# A nanobody against a RelE/ParE family toxin

The target, a type II toxin-antitoxin system RelE/ParE family toxin from Verrucomicrobiota: MIRVLLSERIKKTAGKLPPDVREKASQAIADVGPAFGDPHQHRGLGLRKLARRSYEVRVHLQWRVVFIYDGKTLIAYDVMNHDEVLLWLRGQRK

The starting nanobody: QVQLVESGGGLVQAGGSLRLSCAASGIFFVLATMAWYRQDPGKQRALVARINIDGSTNYDDSVKGRFTISRDNAKNTVHLQMNSLKPEDTAVYYCNARDSSTGKDYWGQGTQVTVSS

Backbone model:
Amino acid sequence: MIRVLLSERIKKTAGKLPPDVREKASQAIADVGPAFGDPHQHRGLGLRKLARRSYEVRVHLQWRVVFIYDGKTLIAYDVMNHDEVLLWLRGQRK
Amino acid sequence: QVQLVESGGGLVQAGGSLRLSCAASGIFFVLATMAWYRQDPGKQRALVARINIDGSTNYDDSVKGRFTISRDNAKNTVHLQMNSLKPEDTAVYYCNARDSSTGKDYWGQGTQVTVSS
Repeated sequence: MIRVLLSERIKKTAGKLPPDVREKASQAIADVGPAFGDPHQHRGLGLRKLARRSYEVRVHLQWRVVFIYDGKTLIAYDVMNHDEVLLWLRGQRK
Repeated sequence: QVQLVESGGGLVQAGGSLRLSCAASGIFFVLATMAWYRQDPGKQRALVARINIDGSTNYDDSVKGRFTISRDNAKNTVHLQMNSLKPEDTAVYYCNARDSSTGKDYWGQGTQVTVSS
């Protein structure tokens, strides 16, 4: 099971989310550690690779939990909507 | 909305064991500090055990070595294993969740623990 850490950024976002999004985001974070690296479990969880070191789990119609993988540890970075993910990925490629 | 539901309390003889459970819903559980408090009649709630988001724990001195707090983030539960129970452990035990992002506390309804001599 991979170690999953929580960013300071997601801690700030969490308080602003609707309760059902909060609960689903929390569940996604709890589930990703055991599932990471297993293609069957990735599919069941809806874990998708966005870029070389970036992944997402869709937790609501418009919301995603975004993760960064540093080669050892998976960091739950933030909860974003679709447009925010696209903008964030642009910044990552610079 | 936010709901914390305790279970596992009851009557037990001194020297016995109980396992308290708390199920949480409506919160960002992996970002919550979870704790058990106790309340004696006419007194304010007092911390018994706390488990932080990183898994580190704190215990009241009176329960160290006898009680163990644990959390299961996949099931949104926190537990208190209570061993070597004494009559002095008799109290209502409350589950608490502290949302780290807002500082808000949430409380369960409480579960009675009674330890007979």

The site is mostly helical, running from target Ile10 to Asp31, with Leu6 contributed by a strand. The nanobody meets it mainly through CDR1, with additional contacts from CDR3 and the framework. Numbering is sequential along each chain and follows no antibody scheme. All structures and binding outcomes here come from computation, and none has been measured.

## CDR1 and the target helices

Step 1 makes Phe28Ile and Ile53Ser in the binder, and is predicted to weaken binding greatly relative to the starting design. Phe28 lies against target Ile10, Ala14, Leu17, Arg22, Ala25, Ser26 and Ile29, while Ile53 in CDR2 only grazes target Lys11. The variant cannot be placed reliably. Isoleucine probably fills this largely nonpolar pocket less well than a flat ring, though the substitutions are not separated.

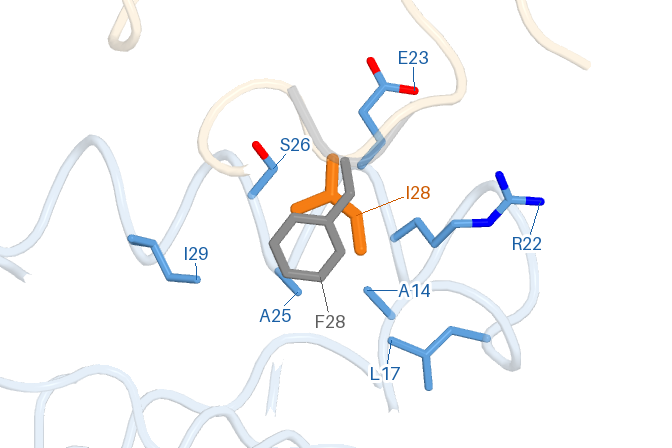
Phe28Ile laid onto the earlier pose near target Ala14, Arg22 and Ile29, with the old side chain gray, the new one orange and target residues blue. Throughout, dashed lines are the polar contacts of just the one model drawn; some don't hold up in repeat predictions, and the text doesn't count them.

In step 2, Gly26Val alone has a strongly negative predicted effect. Binder Gly26 hydrogen-bonds through its backbone to target Glu23, and with valine there is no dependable pose. Glycine can adopt backbone angles that a branched residue resists, so valine may distort the loop or simply crowd the helix.

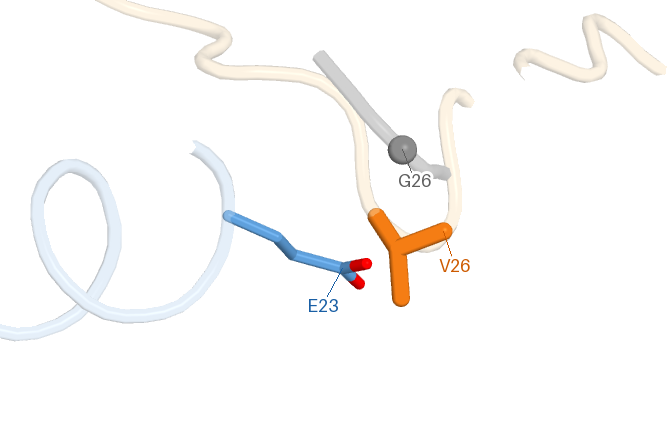
Gly26Val overlaid on the earlier pose beside target Glu23.

Step 3 pairs Phe28Tyr with Val30Ser, and predicted binding weakens sharply. Binder Val30 rests on target Leu6, Ser26 and Ile29, and its backbone hydrogen-bonds to that serine. The variant's position is uncertain. Either change could be responsible: one brings a hydroxyl into the Phe28 pocket, and the other gives up a hydrophobic contact next door.

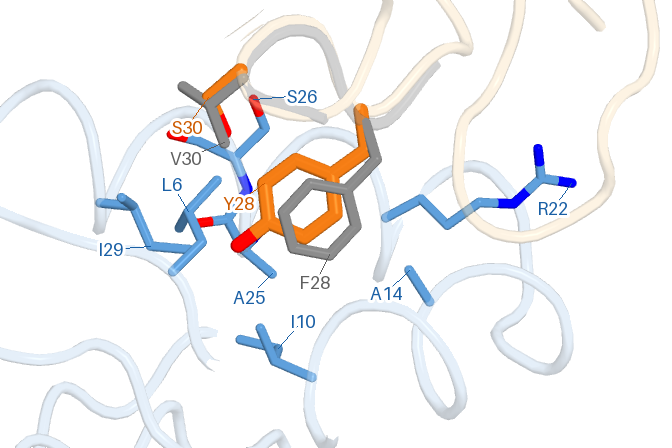
Phe28Tyr and Val30Ser overlaid on the earlier pose with target Leu6, Ile10, Ser26 and Ile29.

Step 4 combines Phe28Tyr with Leu31Asp and is predicted to weaken binding severely. Binder Leu31 touches target Leu6 and Lys11. Aspartate might pair with the lysine, but it would be a poor neighbor for the leucine. With no trustworthy pose and Tyr28 also present, its own effect is unknown.

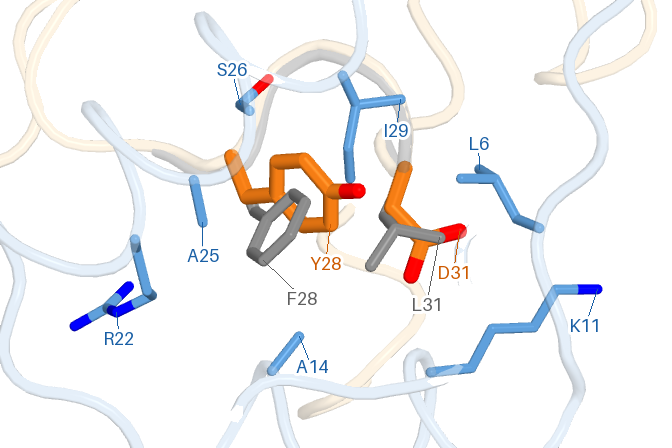
Phe28Tyr and Leu31Asp overlaid on the earlier pose near target Leu6, Lys11 and Ala14.

For Phe28His, the sole substitution in step 5, the predicted effect is strongly negative. The pocket contacts give way to an unresolved binding mode. Histidine is flat and aromatic but smaller and more polar, which suggests that this pocket needs the size or hydrophobicity of phenylalanine as well as a ring.

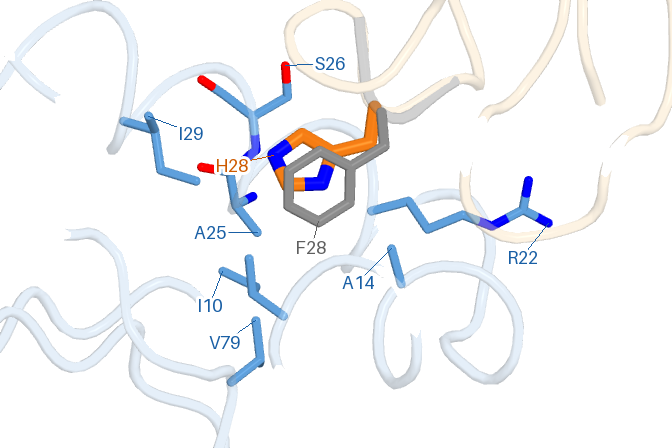
Phe28His overlaid on the earlier pose among target Ile10, Ala25, Ile29 and Val79.

Step 6 tries Phe28Tyr with Ser101Arg, which is predicted to weaken binding by a wide margin. Ser101 in CDR3 touches target Ala14 and hydrogen-bonds to the backbone of Gly15, a close approach that a long arginine may not manage. No convincing complex emerges. Tyr28 has now fared badly with three different partners, making it a likely cause, although it is never tested alone.

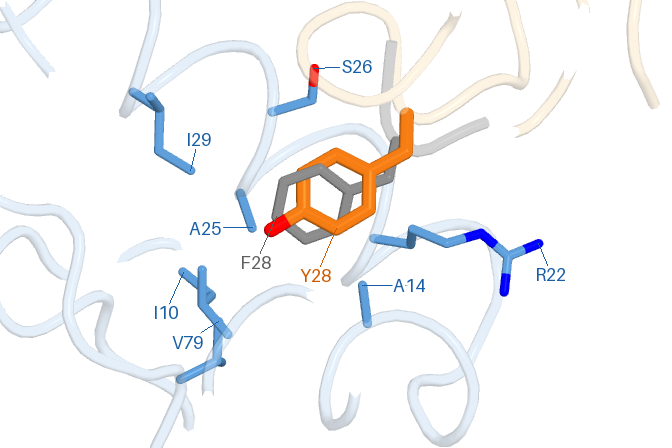
Phe28Tyr with target Ile10, Ala14, Ile29 and Val79.

Ile27Leu and Phe28Trp make up step 7, and the predicted effect is heavily negative. Binder Ile27 only brushes target Arg22, Glu23 and Ser26, so the larger ring in the neighboring pocket is the more plausible culprit. Tryptophan may not fit, but the pose is too doubtful to show that.

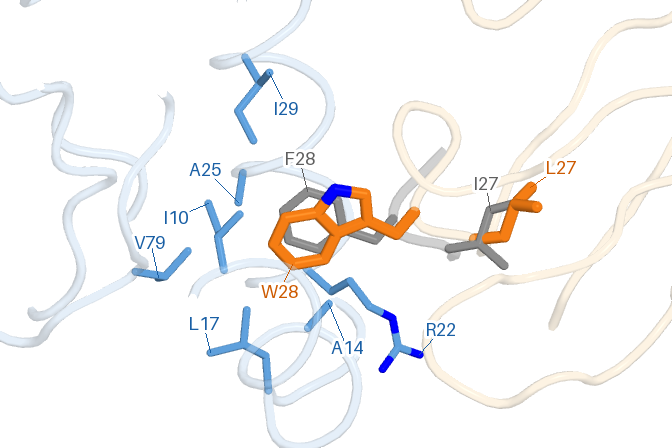
Phe28Trp and Ile27Leu near target Ile10, Leu17, Arg22 and Ile29.

## CDR3 and the flanks of the pocket

Step 8, Tyr106Glu, is predicted to leave binding essentially unchanged. Neither residue at this CDR3 position keeps a steady contact with the target, so the added charge apparently finds no useful partner. The starting design remains the running best.

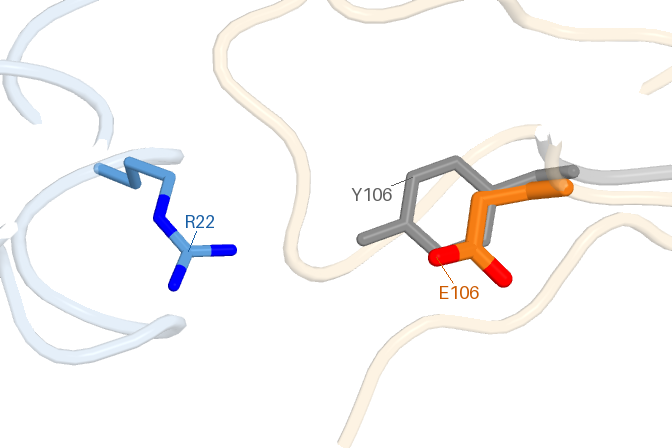
Tyr106Glu shown with target Arg22.

Step 9 introduces Gly26Lys and Phe28Ser, and predicted binding becomes far weaker. Lysine could in principle complement target Glu23, but it replaces the flexible glycine whose backbone bonds to that residue. Serine would also leave most of the Phe28 pocket empty. Either could explain why the variant has no reliable placement.

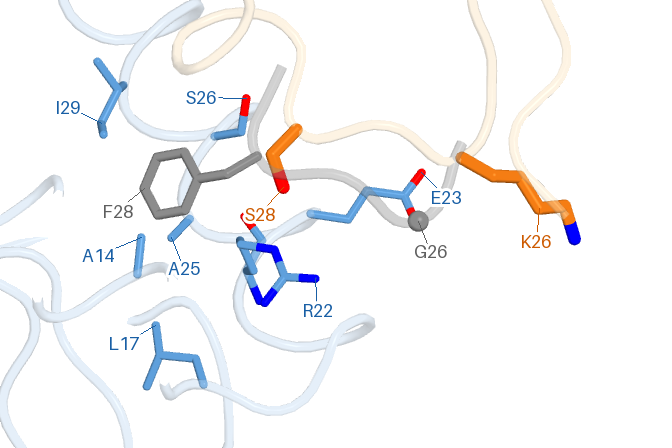
Phe28Ser and Gly26Lys overlaid on the earlier pose near target Arg22, Glu23 and Ile29.

With Leu31Phe and Asn52Lys in step 10, the predicted effect is negative. Binder Leu31 contacts target Leu6 and Lys11, whereas Asn52 in CDR2 has no lasting contact. The new pose is uncertain, and the old contacts do not reveal whether the ring or the added positive charge is at fault.

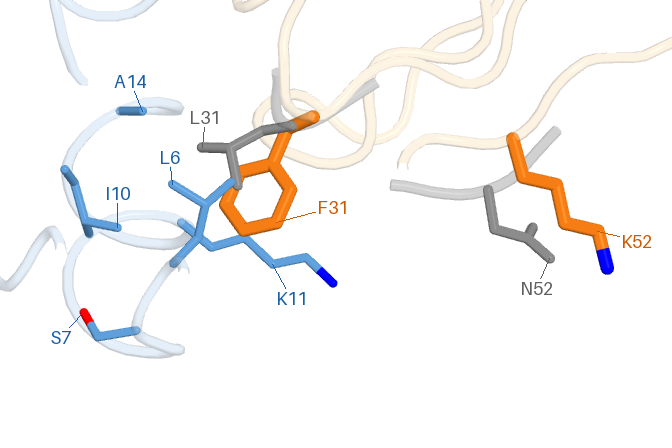
Leu31Phe and Asn52Lys with target Leu6, Ile10 and Lys11.

Step 11 makes Leu31Tyr and Ser100Val, and is predicted to strengthen binding greatly. Binder Tyr31 keeps the contacts with target Leu6 and Lys11, and position 100 in CDR3 makes no steady contact before or after. Elsewhere, binder Val30 now reaches target Ala30, and framework Asn76 settles against target Gln27.

A tyrosine ring can cover a leucine and the hydrocarbon part of a lysine while leaving its hydroxyl exposed to water. That could suit this spot, though Val100 may share the credit. Both substitutions enter the running best.

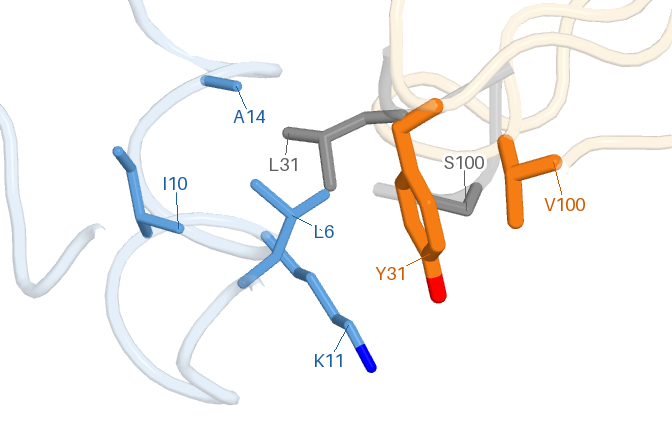
Leu31Tyr and Ser100Val with target Leu6, Ile10, Lys11 and Ala14.

In step 12, Gly26Ala plus Thr102Asp is predicted to weaken binding markedly. In the running best, the Gly26 backbone hydrogen-bonds to target Arg22 and Glu23, while binder Thr102 lightly touches target Gly15 and Arg22. The variant has no dependable pose. Even a methyl group may be too much at position 26, consistent with the valine and lysine results, but the aspartate could also contribute.

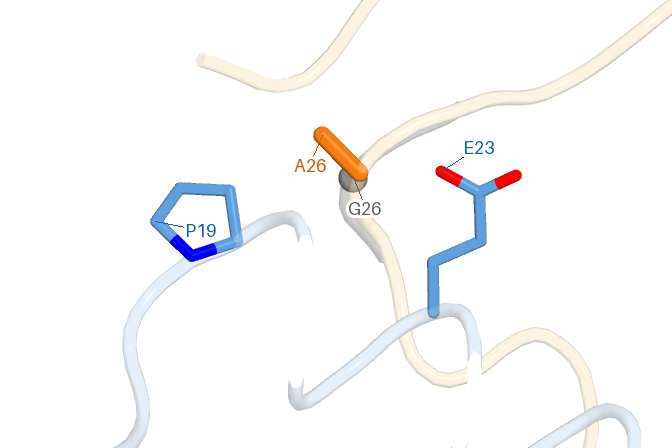
Gly26Ala overlaid on the earlier pose beside target Pro19 and Glu23.

## The CDR loops around the contact patch

Step 13 brings Ala32Thr and Val100Gly, with a positive predicted effect. Neither binder position holds a steady target contact in either design, so contacts do not explain the gain. A change in the shape or flexibility of CDR1 or CDR3 is possible. Both substitutions carry forward, and Val100 is evidently not essential in this combination.

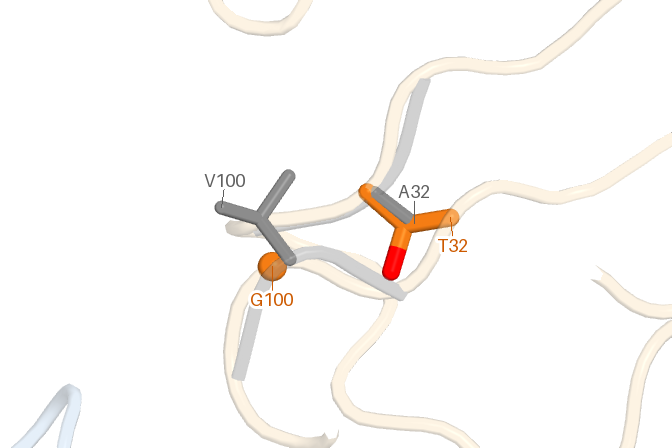
Ala32Thr and Val100Gly, with no target residue close enough to draw.

Ile27Lys with Phe29Tyr, step 14, is predicted to weaken binding drastically. Binder Ile27 skims target Arg22, Glu23 and Ser26, and binder Phe29 hydrogen-bonds to Ser26 through its backbone. Tyrosine could in principle keep that bond, yet the complex is no longer well defined. The changes may disturb the loop on either side of Phe28, or the lysine may be repelled by Arg22.

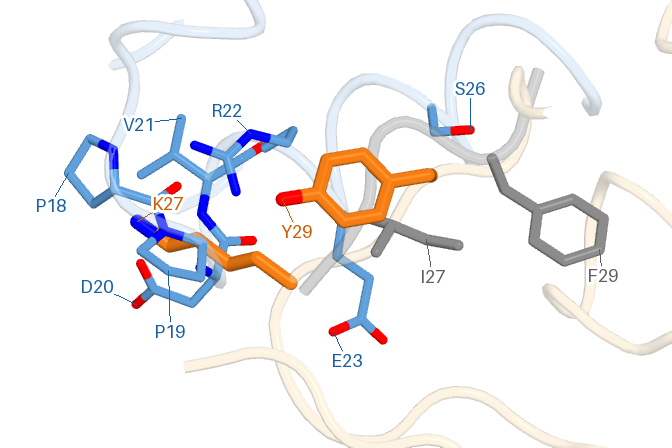
Ile27Lys and Phe29Tyr overlaid on the earlier pose near target Asp20, Arg22, Glu23 and Ser26.

Step 15, Tyr106Leu alone, is predicted to strengthen binding. Like tyrosine and glutamate at this binder position, leucine makes no steady target contact. However, framework Val2 now rests on target Pro19, and the starting design's hydrogen bond from the binder Ala74 backbone to target Gln27, which had lapsed, returns. The effect therefore looks indirect, perhaps a small shift in how the nanobody sits. This variant becomes the running best.

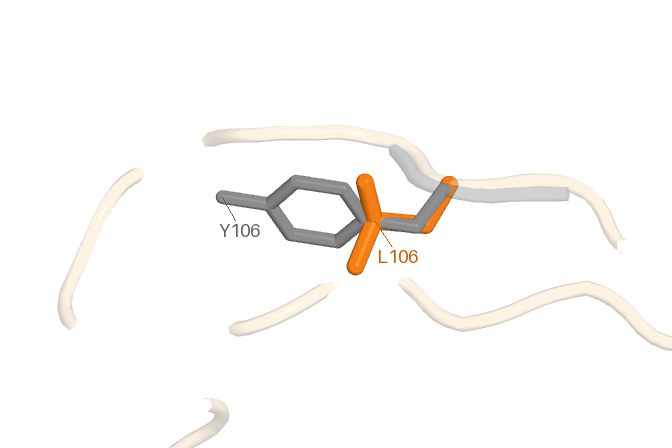
Tyr106Leu, with no target residue near enough to be shown.

Step 16 combines Phe29Val and Asp99Glu, and the predicted effect is strongly negative. Binder Phe29 supplies its backbone bond to target Ser26, and Asp99 in CDR3 makes only glancing contact with target Arg22. The variant cannot be positioned with confidence. The Phe29 ring may help shape CDR1, but the longer acidic side chain cannot be ruled out.

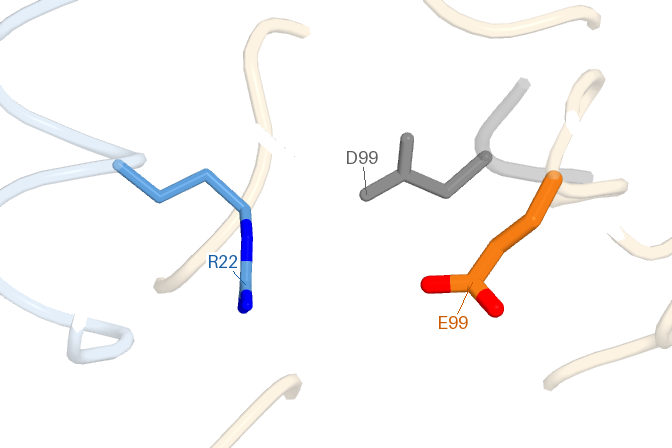
Asp99Glu overlaid on the earlier pose beside target Arg22.

## The interface as a whole

The best design overall is the one from step 15: QVQLVESGGGLVQAGGSLRLSCAASGIFFVYTTMAWYRQDPGKQRALVARINIDGSTNYDDSVKGRFTISRDNAKNTVHLQMNSLKPEDTAVYYCNARDGSTGKDLWGQGTQVTVSS

It differs from the start by Leu31Tyr, Ala32Thr, Ser100Gly and Tyr106Leu. It is predicted to bind much more strongly, and its modelled interface is confident.

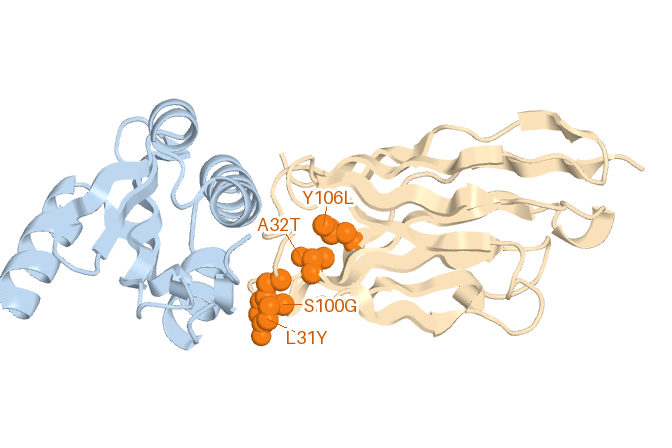
The final complex, with the target pale blue, the binder pale orange and side chains that differ from the start as orange spheres.

The predictions favor a binder built around Phe28, seated among target Ile10, Ala14, Arg22, Ala25, Ser26 and Ile29. Every variant with a smaller, larger or more polar residue there fares much worse, though only histidine is tested alone. They also favor glycine at binder position 26, with its backbone bonded to target Arg22 and Glu23.

The backbones of binder Phe29 and Val30 hold target Ser26, and the hydrophobic Val30 side chain covers target Leu6, Ile29 and Ala30. Tyrosine is the favored residue at binder position 31, against target Leu6 and Lys11. At the rim, binder Ser101 and Thr102 offer small side chains to target Ala14, Gly15 and Arg22, while framework Val2, Ala74 and Asn76 meet target Pro19 and Gln27.

The predictions argue against altering binder positions 26 to 30, including adding charge there to complement the target, although most of that evidence comes from paired substitutions. The modelled gains come instead from changes at position 31 and at loop positions 32, 100 and 106, the last three having no steady contact with the target.